# Reading a Nanobody Interface on a Streptomyces Carrier Domain

The target is a carrier domain-containing protein from Streptomyces; the binder is a nanobody.

Target sequence: MIQATGRTELPEPLVALLVHHLDMPVSRSRVTPEATFESLGMDSLALRELVVAAEDEFGVVLPDAALDLSPASTLGEAARAFCDAS

Starting nanobody: QVQLQESGGGLVQPGGSLRLSCAASGDTRFIASVGWYRQAPGHQRELVAVKRVAEPIEYTESVKGRFTISRDNARKMVYLQMNSLKPEDTAVYYCNAEIWSPSGGYWVAYNYWGQGTQVTVSS

Both chains are numbered sequentially from their first residue, so nanobody numbers follow no antibody scheme.

The site combines the target's N-terminal strand (T5 to T8), the loop and helix after it (E9 to L17), a patch around D56 to V60, and the C-terminal helix with A79, R80 and C83. The nanobody's CDR3 runs along the strand, where W107, A109 and N111 form backbone-to-backbone hydrogen bonds. F30 in CDR1 sits among P11, P13, F58, F82 and C83, and W100 in CDR3 covers G6, T8, P11, E12 and P13.

Everything said here about structure or outcome is computed; nothing has been measured. Each mutant is compared with the running best, which begins as the starting design.

## 1. F30→D with W107→Y

F30 fills a largely greasy pocket. W107 packs on L10, P11, A79 and C83 while its backbone pairs with T8. What happens when the first becomes an acid and the second a smaller aromatic?

Result: the mutant scores far below the running best, which stays. The model no longer places either residue confidently, so there are no new contacts to read. A charge among nonpolar side chains is a likely problem, but the pair doesn't separate the two changes.

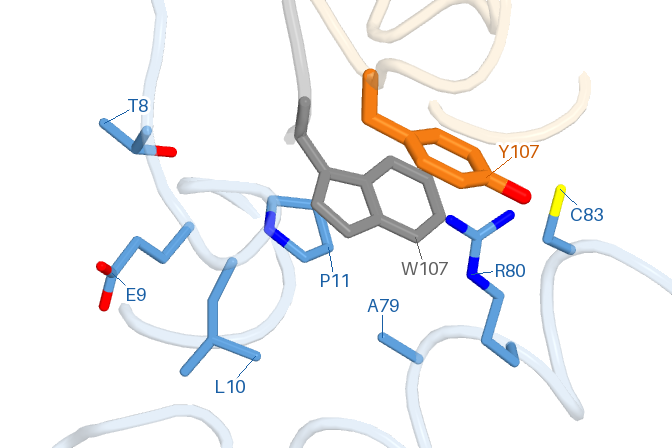
W107→Y, with the old side chain in gray, the new one in orange and target residues including T8, L10, P11 and A79 in blue, laid onto the earlier design's pose. Only one of the repeated predictions is pictured each time, with dashes for its possible hydrogen bonds; the discussion ignores those that don't recur across predictions.

## 2. N111→H

N111, late in CDR3, pairs with Q3 through its backbone, and also hydrogen-bonds to and packs on T5. Can a histidine stand in?

Result: the mutant comes out level with the running best in the prediction, and the running best is kept. H111 keeps the Q3 pairing and the packing on T5 but loses the hydrogen bond to T5. That bond may therefore matter little here.

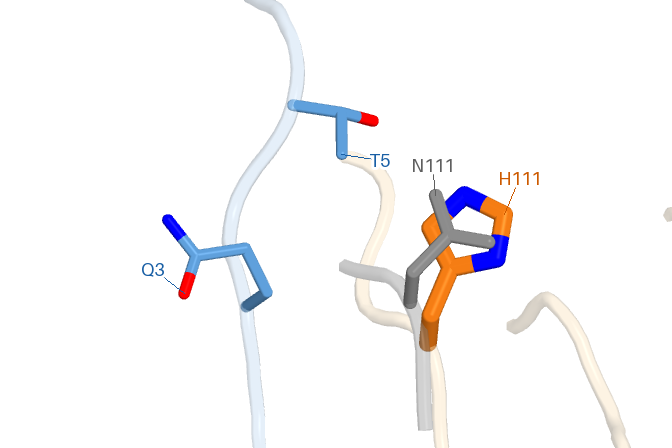
N111→H beside target residues Q3 and T5.

## 3. A109→T with Y110→T

A109 pairs through its backbone with T5 and G6, while Y110 lies on I2 and A4. What if both become threonine?

Result: the mutant underperforms the running best in silico and is dropped. Neither threonine holds a steady contact with the target. Losing the broad aromatic ring at 110 probably costs packing, though the change at 109 could be equally to blame.

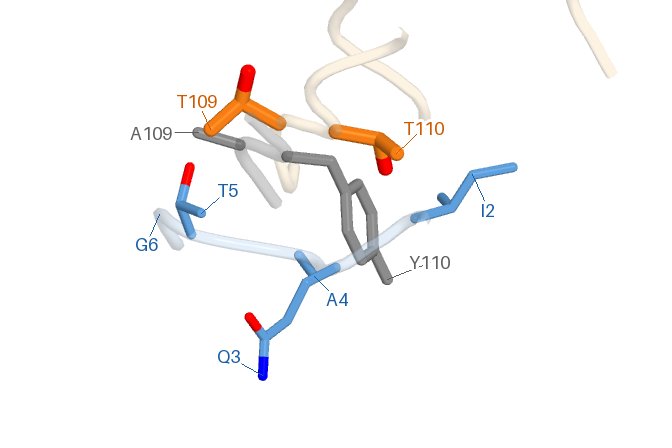
A109→T and Y110→T near target residues I2, Q3, A4, T5 and G6.

## 4. F30→S with Y112→F

Back to the pocket, this time with a small polar side chain at 30. Y112, which packs on I2, loses its hydroxyl. Does the site accept this?

Result: the mutant scores below the running best, which remains in place. S30 only grazes P13, F82 and C83, whereas F112 still packs on I2. R29 gains contacts with D84 and A85, evidently without making up the difference. Serine is probably too small to fill the space.

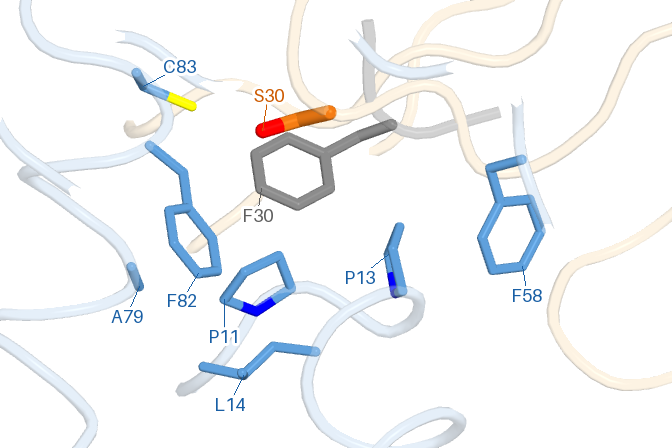
F30→S in the pocket formed by target residues including P11, P13, F58, F82 and C83.

## 5. V53→I with G105→S

V53 in CDR2 packs on P13, L17 and E57; G105 in CDR3 just brushes R80. Do a slightly larger greasy side chain and a small polar one help?

Result: the prediction puts this mutant on a par with the running best, so nothing is carried forward. I53 trades L17 for F58 and keeps P13 and E57, while S105 brushes E9 instead of R80. One nonpolar contact replacing another may explain the even score.

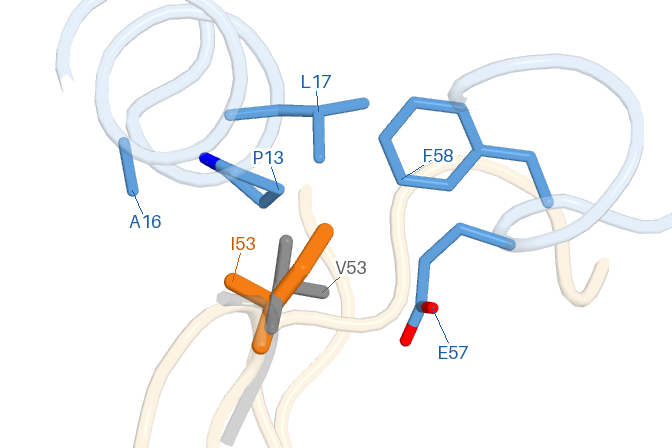
V53→I near target residues P13, L17, E57 and F58.

## 6. Y106→A with Y110→F

Y106 packs on R7, and Y110 on I2 and A4. How much do the ring at 106 and the hydroxyl at 110 contribute?

Result: there is no real difference in score, and the running best stays. A106 still touches R7, and F110 still covers I2 and A4. Since the ring at 110 remains, its packing plausibly does too.

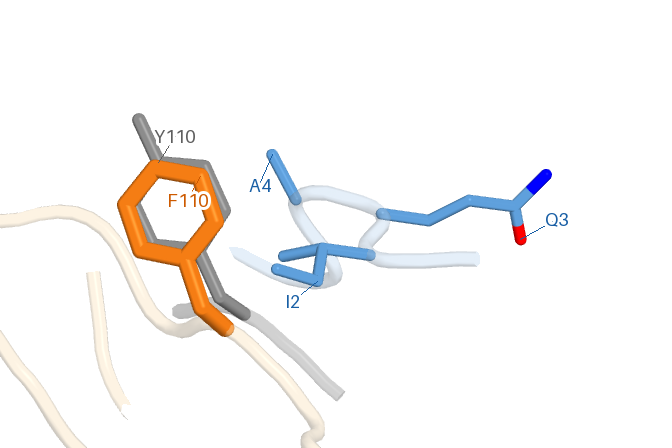
Y110→F over target residues I2, Q3 and A4.

## 7. Y106→R with N111→H

Here histidine returns at 111, joined by a positive charge at 106, close to the target's own R7. Does that charge hurt?

Result: the mutant matches the running best in the prediction and isn't adopted. R106 packs on R7 and also reaches E9, while H111 behaves as it did before. Attraction to acidic E9 may offset repulsion from R7.

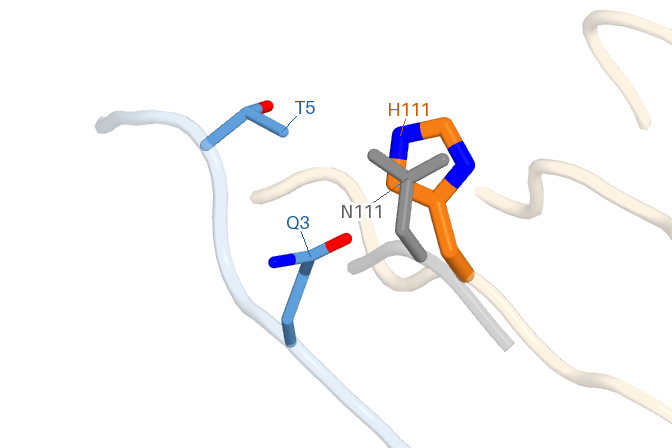
N111→H, in the double mutant, beside target residues Q3 and T5.

## 8. I31→L with A32→V

I31 only grazes P13 and F58, but its neighbor A32 packs on P13. Can CDR1 take these modest greasy swaps?

Result: the mutant falls far below the running best, which is retained. V32 still packs on P13, yet F30 loses P11 and P13, and R29 loses its hydrogen bond to the backbone of C83. The added bulk at 32 may disturb the neighboring residues; the pair can't confirm it.

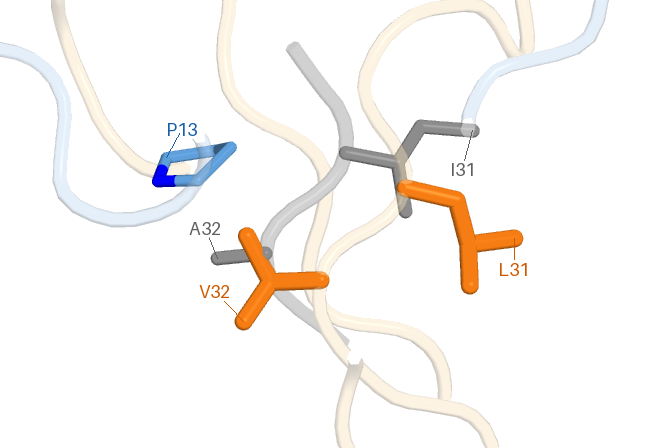
I31→L and A32→V near target residue P13.

## 9. F30→E with W107→T

Position 30 receives the longer acid, and 107 loses its aromatic ring altogether. Does the interface survive?

Result: the mutant scores far below the running best and is discarded. Neither new residue is placed with confidence. An acid in a nonpolar pocket and a missing ring are both plausible causes, and they arrive together.

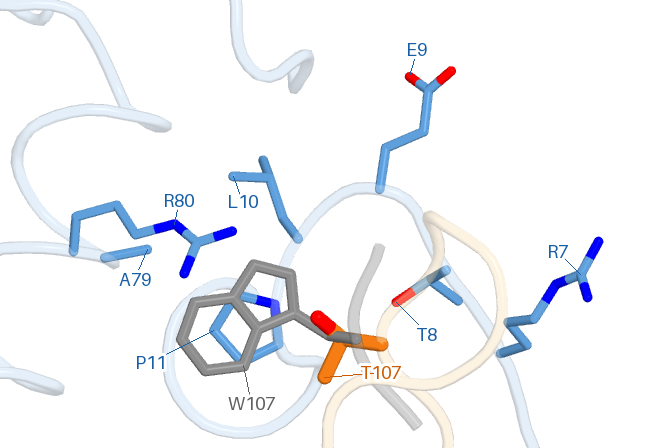
W107→T, laid onto the earlier design's pose, near target residues including T8, L10, P11 and A79.

## 10. I31→A with G105→K

I31 is trimmed to alanine, and G105, at the edge near R80 and E9, becomes lysine. Can two residues with such slight contacts shift the score?

Result: the mutant outperforms the running best in silico and replaces it. Both positions still only brush the target, K105 now reaching E9 as well as R80. Elsewhere, R71 gains a salt bridge with E57, W100 packs on R7, and G104's backbone hydrogen-bonds to R80. The direct contacts don't show which change matters.

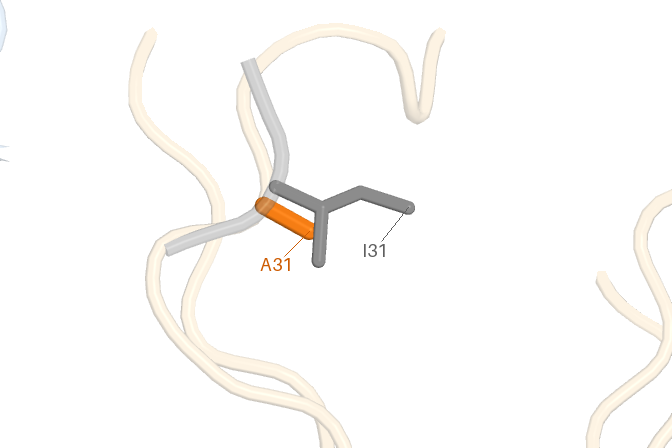
I31→A, with no target residue close enough to be drawn.

## 11. A31→I with A54→G

The isoleucine returns at 31, and A54 in CDR2, which packs on L17 and H20, loses its methyl group. Is either alanine worth keeping?

Result: the mutant comes out behind in the prediction, so both alanines stay. G54 merely grazes H20 and E57, and W100 no longer packs on R7. Less nonpolar surface at 54 is a likely cost, but the restored I31 may share the blame.

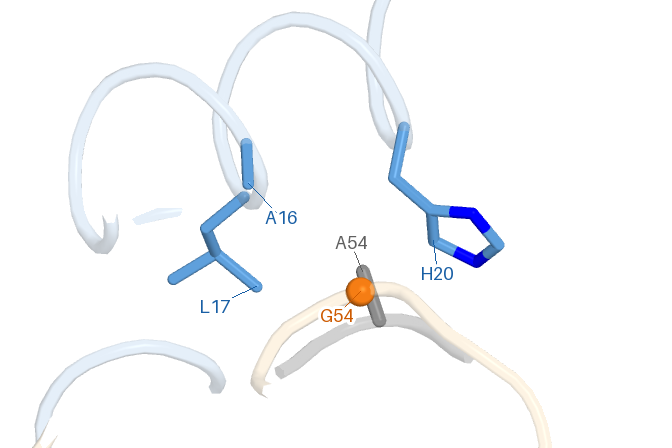
A54→G near target residues A16, L17 and H20.

## 12. G104→A with W107→F

G104's backbone hydrogen-bonds to R80. W107 still pairs with T8 and packs on L10, P11, A79 and C83. Will a smaller aromatic ring do?

Result: the mutant draws even with the running best, which is kept. F107 retains all those contacts and adds E9, while A104 loses its bond to R80. Phenylalanine is probably large and greasy enough for this spot.

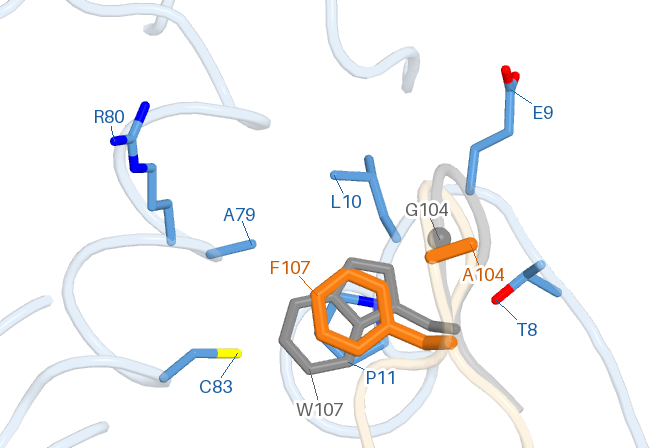
G104→A and W107→F near target residues including T8, L10, P11, A79 and R80.

## 13. Y106→F

In the running best, Y106 packs on both R7 and E9. Does its hydroxyl matter?

Result: the score barely moves, and the running best stays. F106 packs on the same two residues, which suggests that the hydroxyl adds little.

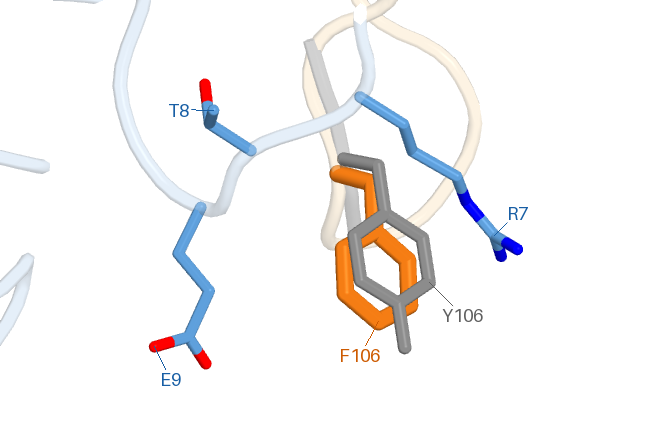
Y106→F beside target residues R7, T8 and E9.

## 14. F30→Y

This change is the reverse: a hydroxyl is added to the ring in the CDR1 pocket. Is there room, and a partner?

Result: the mutant scores above the running best and takes its place. Y30 keeps every contact of F30, adds L14, and hydrogen-bonds to the backbone of A79. As a lone change, it earns the credit: the ring still packs, and the hydroxyl probably finds a polar partner.

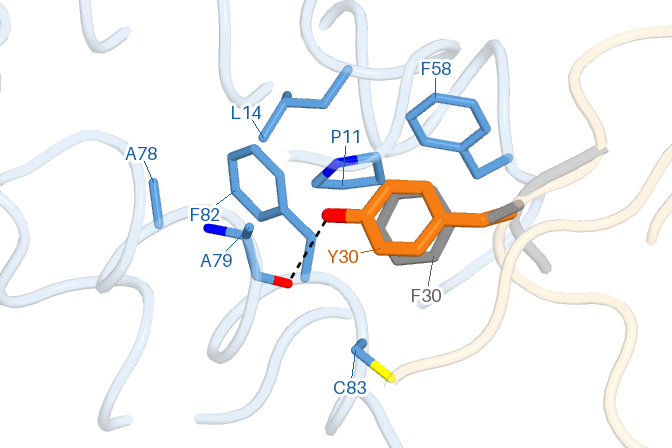
F30→Y in the pocket with target residues including L14, F58, A79, F82 and C83.

## 15. W100→R with W107→Y

W100 packs on G6, R7, T8, P11, E12 and P13. What if it becomes arginine while W107 becomes tyrosine?

Result: the mutant lands far below the running best, which holds. Neither residue is placed confidently. Arginine gives up a broad aromatic surface and brings a positive charge near R7, a likely penalty, but the tyrosine can't yet be excluded.

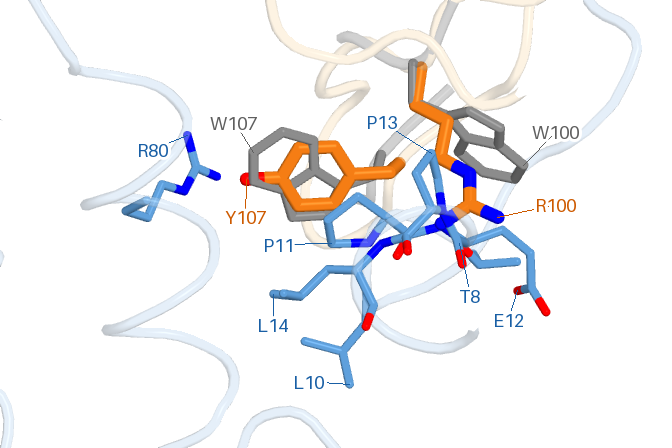
W100→R and W107→Y, laid onto the earlier design's pose, near target residues including T8, P11, E12 and P13.

## 16. W107→Y with V108→D

Tyrosine at 107 comes back, now beside an acid at 108, where V108 only brushes A4, G6 and R7. Does the new partner alter the outcome?

Result: the mutant comes out ahead in the prediction and becomes the running best. Y107 keeps T8, L10 and P11, gains E9, and gives up A79, R80 and C83. D108 packs on A4 and forms a salt bridge with R7. Opposite charges meeting there probably help, though the two changes aren't tested apart.

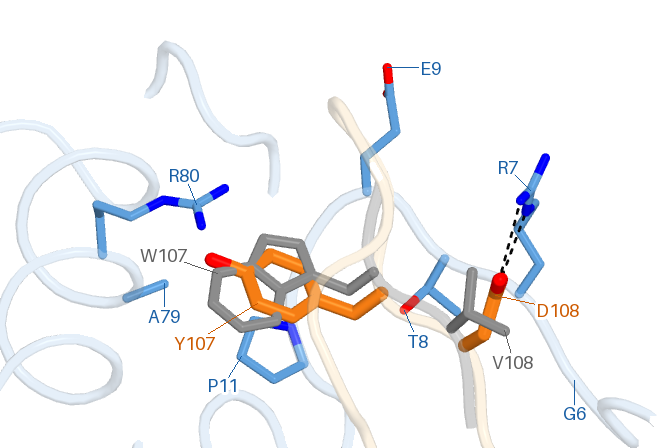
W107→Y and V108→D near target residues including R7, T8, E9 and P11.

## 17. N111→D

N111 now only grazes I2 and T5. Does a negative charge make any difference?

Result: the mutant and the running best are nearly tied, so N111 remains. D111 grazes the same two residues, and so slight a contact probably leaves the charge little to act on.

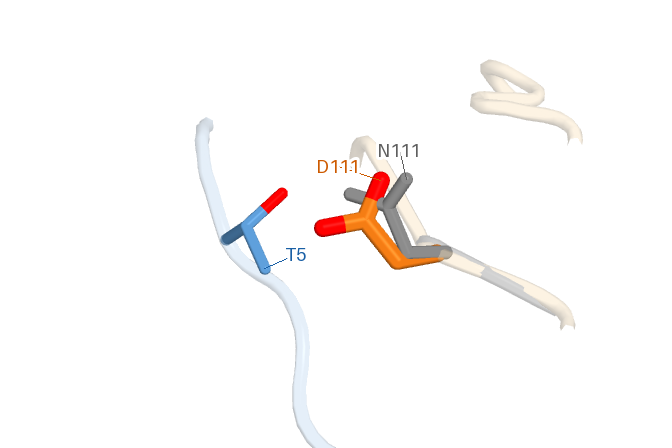
N111→D beside target residue T5.

## The final design

The overall best is the mutant from trial 16, carrying I31→A, G105→K, F30→Y, W107→Y and V108→D. It scores far above the starting design in the prediction.

Final nanobody: QVQLQESGGGLVQPGGSLRLSCAASGDTRYAASVGWYRQAPGHQRELVAVKRVAEPIEYTESVKGRFTISRDNARKMVYLQMNSLKPEDTAVYYCNAEIWSPSGKYYDAYNYWGQGTQVTVSS

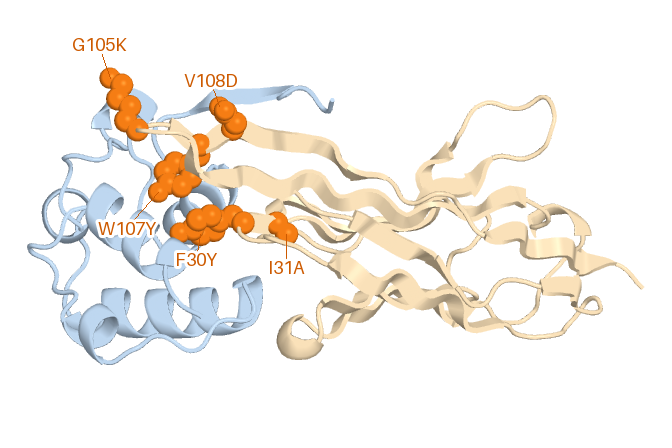
The whole final complex, with the target in pale blue, the binder in pale orange and the side chains that differ from the start as orange spheres.

## What this target wants from a binder

The predictions favor a ring at position 30, in the pocket of P11, P13, L14, F58, F82 and C83. Tyrosine is the best seen there, gaining a hydrogen bond to A79's backbone. Serine and both acids appear only in losing pairs, so avoiding them is sensible but not proven.

Along the strand, position 107 accepts tryptophan, phenylalanine or tyrosine, depending on its company; threonine appears only in a mutant that fails badly. At 110 an aromatic ring looks useful, with or without its hydroxyl. At 100 tryptophan is the safe choice, and arginine is suspect. An acid at 108 suits R7, at least alongside Y107.

Alanine at 32 and 54 seems worth keeping, though neither is tested alone. Alanine at 31 and lysine at 105 enter together, so their separate value is unknown. Positions 106 and 111 tolerate every replacement tried, which makes them poor places to look for gains but possible places to adjust other properties.

In short, the predictions favor aromatic rings over the greasy surfaces, an acid facing R7, and no charge buried in the CDR1 pocket.